Antibody variants against heat shock protein 15

The target is heat shock protein 15 from Pseudomonadota: MRLDKWLWAARFYKTRRLAVEAIEKHQVSVNGDNAKPARMIKIGDTLVIEKAGETFVIIIDDLSEVRGPAPKAQLLYHETEESLAKRLADREMRKLVHAPKPDKAPDKKDRQLLRKMRHSHE

The starting antibody Fv, with its heavy (H:) and light (L:) chains each numbered sequentially: VH: QVQLVQSGAEVKKPGASVKVSCKGSGYIFKRHSIHWVRQAPGQRLEWIGEIFPVLLSIKYNQKFKGRVTLTVDISASTAYMELSSLRSEDTAVYYCARNSYGMSAGGGLDIWGQGTLVTVSS VL: DVVMTQSPLSLPVTPGEPASISCRSSQSVLYYKWQTYLNWYLQKPGQSPQLLIYGASNRYSGVPDRFSGSGSGTDFTLKISRVEAEDVGVYYCMQSVQVPRTFGQGTKVEIK

The two are predicted to dock like this:
């Protein structure tokens, strides 16, 4: 099955054209290699998808030529534990760094706590 | 041509450390895990650990935890394995190898370095 | 650790004859539903290991079709339909489902 069609069916991209563009920009790899949109993929292939500042490492579980609703699309693949853990940790770090500032600058104790939270999220 | 080239043979005394390099070429280095495997004379292959550069994910064989450190320099396409507190039983050929599927959990080790002999003797 | 046990450990063969190597794992090497992380390697004399079979039954690119892998669960087999002189060396099975990744003892294939 074509890589570009699968990415669309799995709902990684809203349209096939967007999937093609992402592949051509080397934002999608198949088993570690850059791919062409017409690359034939199979169950068990590993995709690395760089999207919106995040990296997804997923394994293909099923093939579909149909773009179904999100719950069905999510059955087409699973994210590796390492990939999910890294994405969740990065998201938590970004929230702590960009938390709204109080009306005054944080004191020394508040700054020390923020540093500890950044280092302890894994 | 896809290849992994390792640093040269080392002779060390007990208690010393050794750092073996593994330079990849002909492929996208960061998208393939690098595994380290050793073989003592007349013995089976023994897995030391792996590093997946795109996620900075590292896994160690607990037999070596505390003595082994895996690192990468992505800009130089080079992986490193450092083994400390060397003993005579650490005398072996040390191999680096890449994963064919890119990640550490799937695929086989399809490209191997030439091996680095590390001899530990008093 | 998952223990990988190969049989036989030594396999003298006559060129043109078939050969069969068994590998048994102490635990299932099935990863997530149907993916089997069982690989076979050949280490020729004086060389680094080379990949023959991945996923229990998939031949790696460039591997001759006289090599075939089969099995599931805990029992796996590598077959060489017609052994050639270049097939001598030590064959290893490897599981990659659990850390640490582990190899079998090796099966030395040599010409009679």

All structures and changes in binding described here are computed predictions, and none has been measured.

The first round makes the edit H:G102S in CDR-H3, where the glycine just grazes the target's Asn31 and Gly32. The predicted effect is strongly negative, and the starting design remains the baseline. The variant cannot be placed reliably on the target, so there are no new contacts to read. Possibly the loop needs a backbone conformation that favors glycine, or there is no room for a side chain.

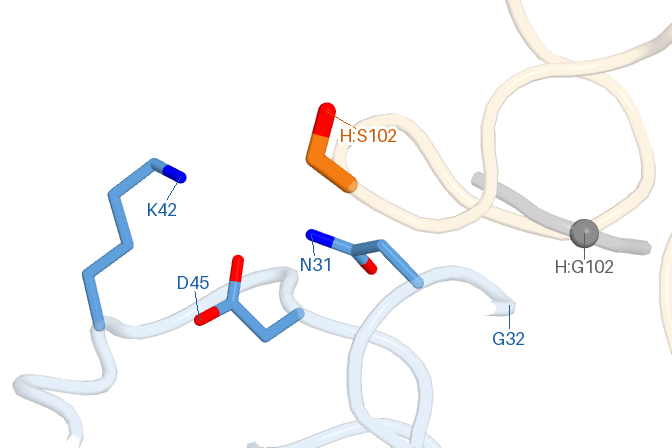
H:G102S laid onto the earlier pose near target Asn31 and Gly32, with the old side chain gray, the new one orange and target residues blue. The close-ups each come from a single predicted structure, whose polar contacts are dashed; the description keeps to bonds found in a majority of the models.

Next is H:V54Q in CDR-H2, replacing a valine that only brushes target Thr55. The variant ranks better and becomes the baseline. Glutamine hydrogen-bonds to target Glu50, and other contacts shift: H:Met103 meets target Val57, L:Gln35 bonds to the backbone of target Ile60, and H:Leu55 leaves target Val57 and Glu82. The gain need not come from the bond to Glu50, since removing a beta-branched residue may itself let the loops settle differently.

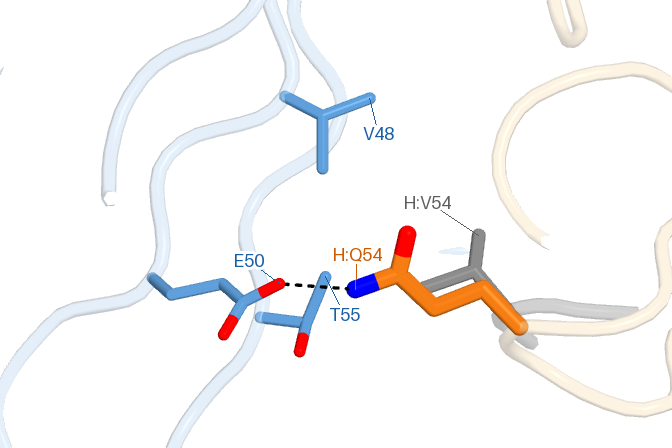
H:V54Q with target Val48, Glu50 and Thr55.

L:Q35H changes that CDR-L1 glutamine, which lies against target Gly44 as well as bonding to the Ile60 backbone. Histidine comes out ahead in the prediction and is carried forward. It rests on target Ile59 and hydrogen-bonds to Asp61, while L:Trp34 gains a bond to the backbone of the same aspartate. An imidazole probably suits this spot because it offers both a flat face for the isoleucine and a donor for the acid.

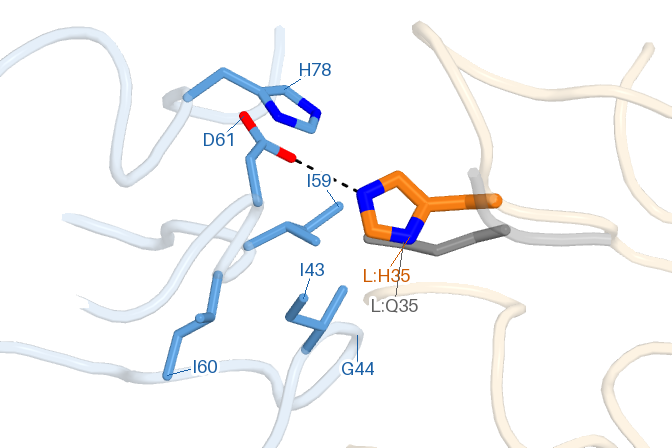
L:Q35H with target Gly44, Ile59, Ile60 and Asp61.

The fourth round combines H:R31F + H:M103G + L:W34Y. The CDR-H1 arginine lies over target Ser29 and Gly32, the CDR-H3 methionine touches target Val57 and Glu82, and the CDR-L1 tryptophan leans on target Asp61 and bonds to its backbone. The predicted effect is positive, so all three enter the baseline. H:Phe31 covers the same residues as the arginine, H:Gly103 only skims target Thr46 and Val57, and L:Tyr34 stays against Asp61 without the bond. H:His32 gains a hydrogen bond to the backbone of target Gly32. Less bulk may allow a closer fit, but no single edit can take the credit.

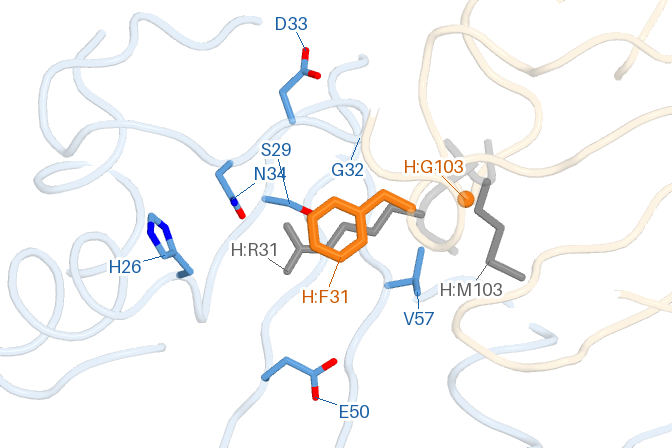
H:R31F + H:M103G with target Ser29, Gly32 and Val57.

H:Y101P alters a CDR-H3 tyrosine that sits against target Asn31 and Gly44 and hydrogen-bonds to Lys42. This ranks far worse and is dropped. Proline retains only the Asn31 contact, and although H:Ile28 picks up target Asn34, H:Ser104 loses its hold on target Thr46 and Ile59. The likely cost is the missing aromatic surface together with a backbone constraint that displaces the rest of the loop.

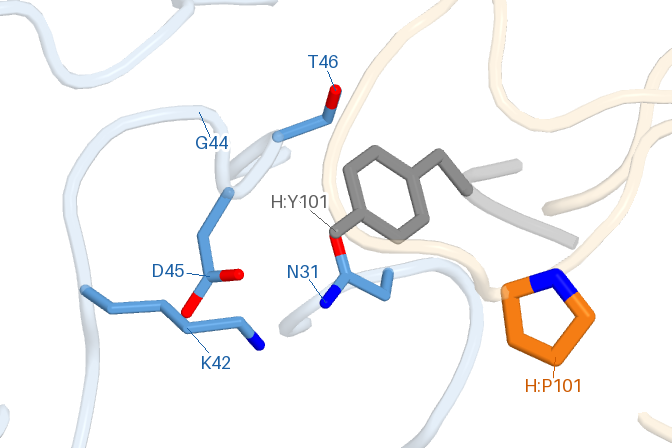
H:Y101P with target Asn31, Lys42, Gly44 and Thr46.

At the same position, H:Y101F removes the hydroxyl from the tyrosine that contacts target Asn31, Gly44 and Lys42. The predicted effect is neutral, and the baseline keeps tyrosine. Phenylalanine still covers Asn31 and Gly44 but cannot bond to Lys42, which suggests that the ring does the useful work and the hydrogen bond adds little.

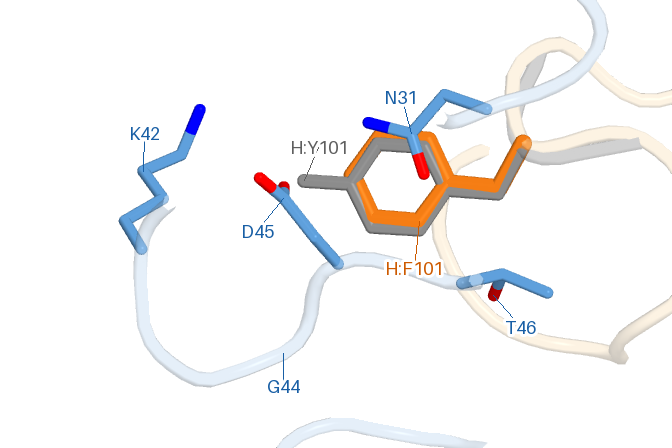
H:Y101F with target Asn31, Lys42 and Gly44.

H:Q54A shortens the CDR-H2 glutamine that hydrogen-bonds to target Glu50. The variant ranks level with the baseline, so glutamine stays. Alanine has no lasting contact of its own, but H:Ile28, H:Phe31 and H:Leu55 now reach target Asp33, Val48 and Glu82, respectively. Either these compensate or the Glu50 bond is worth little, and the earlier gain here may owe more to losing valine than to adding glutamine.

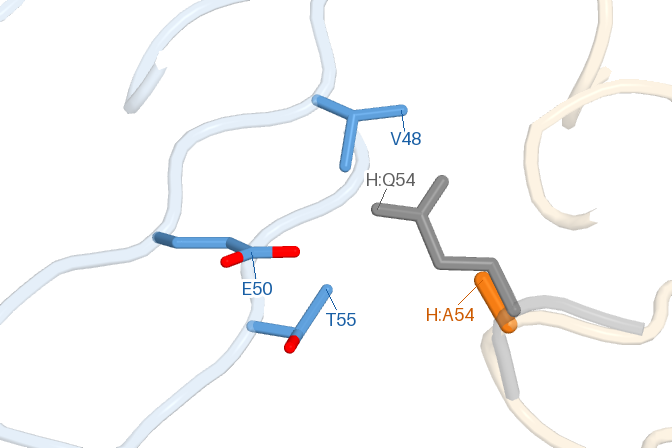
H:Q54A with target Val48, Glu50 and Thr55.

The eighth round tries H:S104D in CDR-H3, where serine hydrogen-bonds to target Thr46 and nestles against both that residue and Ile59. Aspartate comes out far behind in the prediction and is not kept. It still touches both residues, but the hydrogen bond is gone, as is the one from L:Tyr31 to target His78. A carboxylate cannot donate a bond as a hydroxyl does, and its charge is probably costly beside an isoleucine.

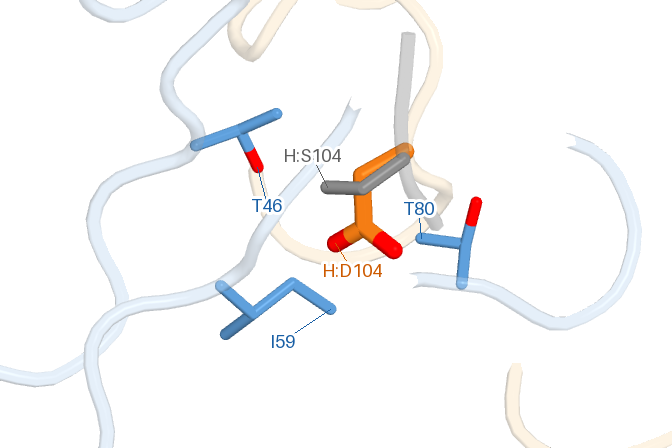
H:S104D with target Thr46, Ile59 and Thr80.

Then comes H:S100T + H:S104L + L:Y31T. In CDR-H3, H:Ser100 has a glancing contact with target Asn31 and H:Ser104 engages target Thr46 and Ile59. In CDR-L1, the tyrosine lies across target Ile59 and His78 and bonds to the histidine. The combination ranks far worse, leaving the baseline unchanged. No dependable model of the complex emerges, so contacts cannot apportion the blame. A plausible reading is that both chains lose their footing around Ile59 at once.

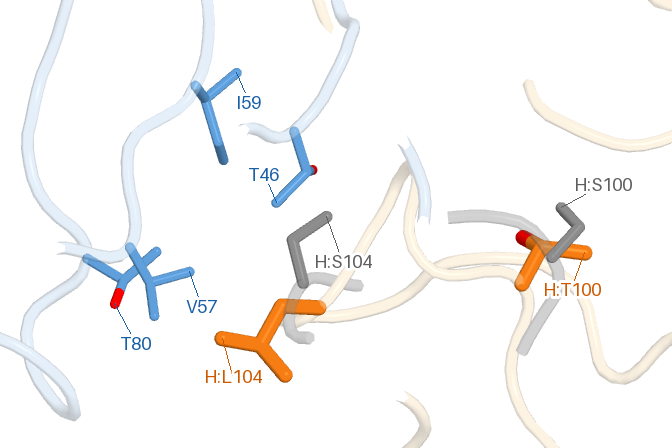
H:S104L + H:S100T with target Thr46, Val57 and Ile59.

H:F31Q puts an amide in place of the CDR-H1 ring that covers target Ser29 and Gly32. The prediction is essentially unchanged, and phenylalanine is retained. Glutamine keeps the Gly32 contact and gives up Ser29. Apparently this position does not need an aromatic residue, which is further reason not to credit the fourth round to phenylalanine alone.

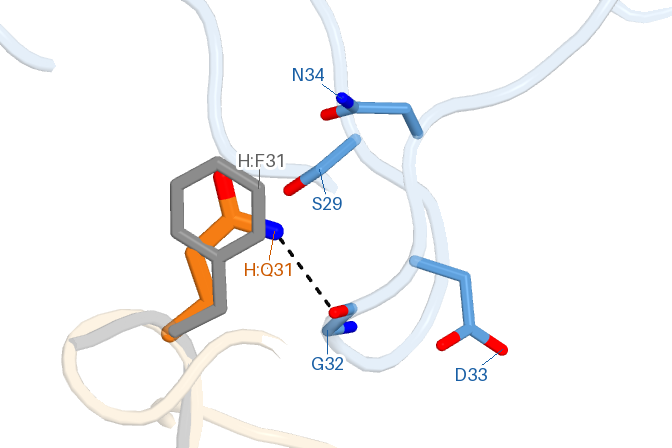
H:F31Q with target Ser29, Gly32 and Asn34.

In CDR-L1, L:Y32F edits a tyrosine resting on target Asp61 and His78. The two designs rank about the same, and the baseline stands. Phenylalanine touches the same residues, so the ring seems sufficient without its hydroxyl.

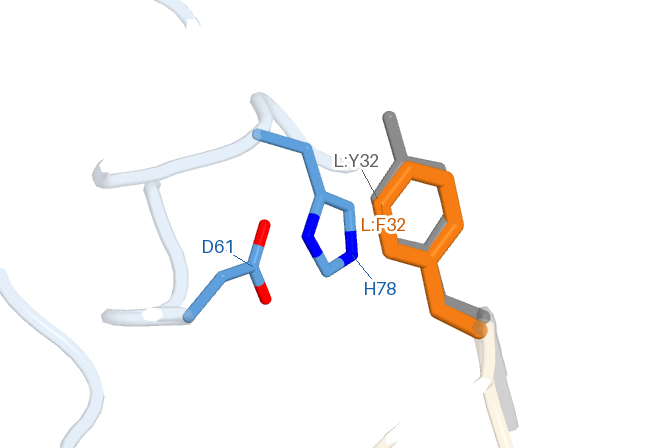
L:Y32F with target Asp61 and His78.

H:K59N replaces the CDR-H2 lysine that runs alongside Glu82, on a target helix, and forms a salt bridge with it. The predicted effect is negative and large, so lysine stays. Asparagine manages a hydrogen bond to Glu82, but the charge pairing is lost, and H:Ser104 comes away from target Thr46 and Ile59. The long, positive side chain may both attract the glutamate and hold the Fv at an angle that seats CDR-H3.

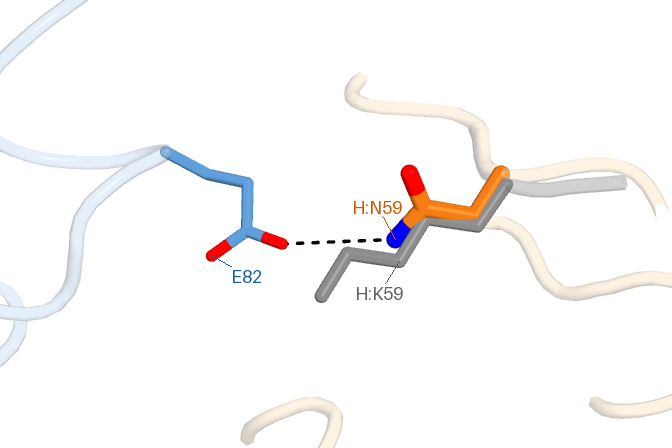
H:K59N with target Glu82.

H:S104L is now made alone, at the serine that bonds to target Thr46 and touches Ile59. It ranks far worse and is set aside. Leucine contacts target Glu82 instead, leaving H:Ala105 to meet Ile59. Meanwhile H:Leu55 loses target Val57, and L:Tyr31 loses its bond to target His78. Leucine is probably too large for the serine's niche, and it has no hydroxyl to offer. This edit could by itself account for the ninth round, though that does not clear the other two.

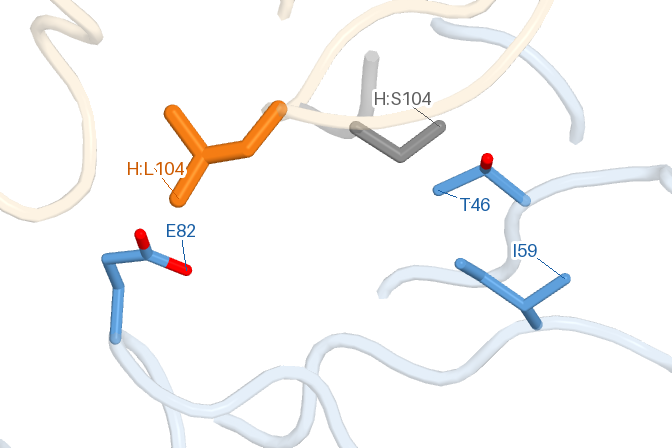
H:S104L with target Thr46, Ile59 and Glu82.

L:Y32W enlarges the CDR-L1 ring that lies against target Asp61 and His78. The variant comes out even in the prediction and is not adopted. Tryptophan hydrogen-bonds to both residues and stays in close contact with His78. The site seems to accept aromatic rings of different sizes, and the added bonds may merely replace ones these polar groups would make with water.

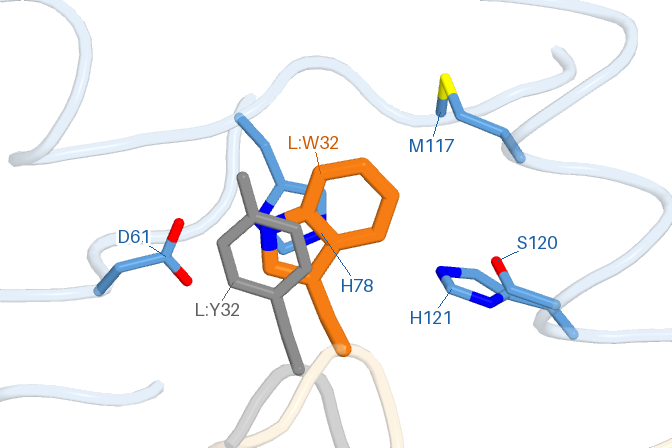
L:Y32W with target Asp61, His78, Met117 and His121.

H:S104T adds a methyl group to the CDR-H3 serine at target Thr46 and Ile59. There is no appreciable predicted effect, and serine remains in the baseline. Threonine preserves the hydrogen bond to Thr46 and the contact with both residues. Set beside aspartate and leucine, this points to a need for a small, neutral side chain with a hydroxyl.

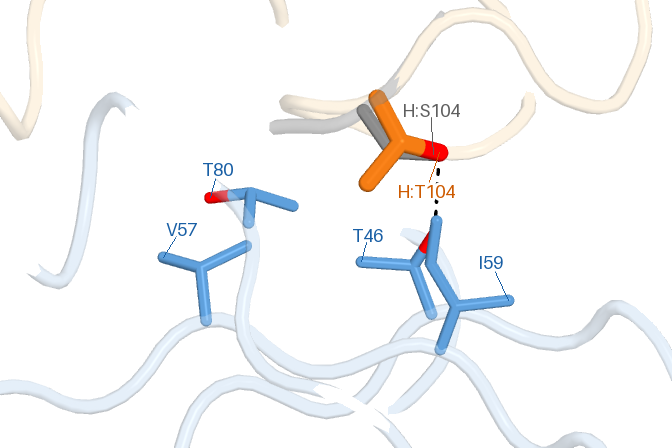
H:S104T with target Thr46, Val57 and Ile59.

The next round joins H:Y101A + L:Y32W + L:H35F. Beforehand, H:Tyr101 engages target Asn31, Gly44 and Lys42, L:Tyr32 touches target Asp61 and His78, and L:His35 spans target Ile59 and Asp61. The variant falls far behind in the prediction and is discarded. Its position on the target is too uncertain to assign contacts. Since L:Y32W alone is neutral, suspicion falls on losing the ring at H:101, the donor at L:35, or both.

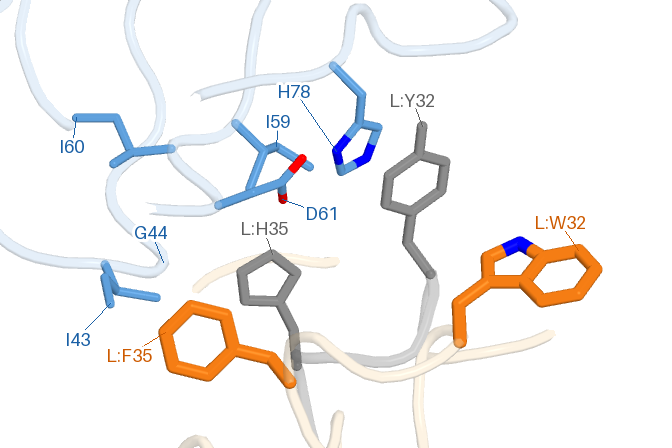
L:H35F + L:Y32W laid onto the earlier pose, with target Ile59, Asp61 and His78.

L:H35V exchanges the histidine that rests on target Ile59 and bonds to Asp61. Valine ranks far worse, and histidine is kept. The new residue makes only faint contact with target Gly44. L:Tyr34 gains target Ile43, but H:Tyr101 slips off Gly44 and H:Leu55 off target Lys86. Valine seems too short to reach Ile59 and cannot bond to the acid, so hydrophobic character alone is probably not enough here.

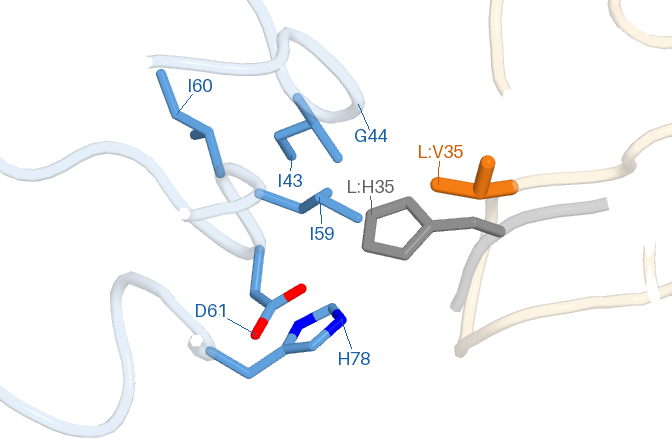
L:H35V with target Gly44, Ile59 and Asp61.

The best design overall is the baseline set in the fourth round, carrying H:R31F + H:V54Q + H:M103G + L:W34Y + L:Q35H. It ranks far better than the start, and its interface is predicted with confidence.

Its sequence is: VH: QVQLVQSGAEVKKPGASVKVSCKGSGYIFKFHSIHWVRQAPGQRLEWIGEIFPQLLSIKYNQKFKGRVTLTVDISASTAYMELSSLRSEDTAVYYCARNSYGGSAGGGLDIWGQGTLVTVSS VL: DVVMTQSPLSLPVTPGEPASISCRSSQSVLYYKYHTYLNWYLQKPGQSPQLLIYGASNRYSGVPDRFSGSGSGTDFTLKISRVEAEDVGVYYCMQSVQVPRTFGQGTKVEIK

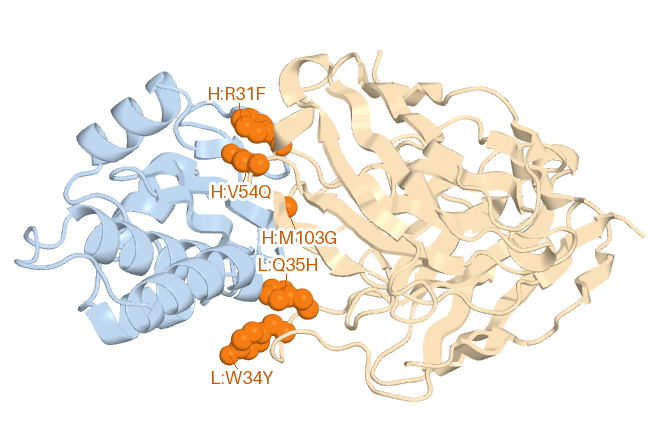
The whole final complex, with the target pale blue, the binder pale orange and the side chains that differ from the start as orange spheres.

The predictions favor a binder that meets the target's strands around Thr46 and Ile59 with both chains. At H:104 they favor serine or threonine, small enough to fit and able to bond to Thr46. At L:35 the best residue tried is histidine, which touches Ile59 while bonding to target Asp61. Beyond this patch, they favor an aromatic ring at H:101 against target Asn31 and Gly44, a lysine at H:59 paired with target Glu82, and glycine at H:102. H:His32, H:Leu55 and L:Tyr31 also form part of the modelled interface, though none is tested alone.

There is more freedom elsewhere. Tyrosine, phenylalanine and tryptophan rank alike at L:32, as do phenylalanine and glutamine at H:31, and glutamine and alanine at H:54, so an extra hydrogen bond does not by itself improve predicted binding. What the predictions disfavor is a bulky or acidic residue at H:104, proline at H:101, even a side chain as small as serine at H:102, a short aliphatic residue at L:35, and trading the salt bridge at H:59 for a neutral hydrogen bond.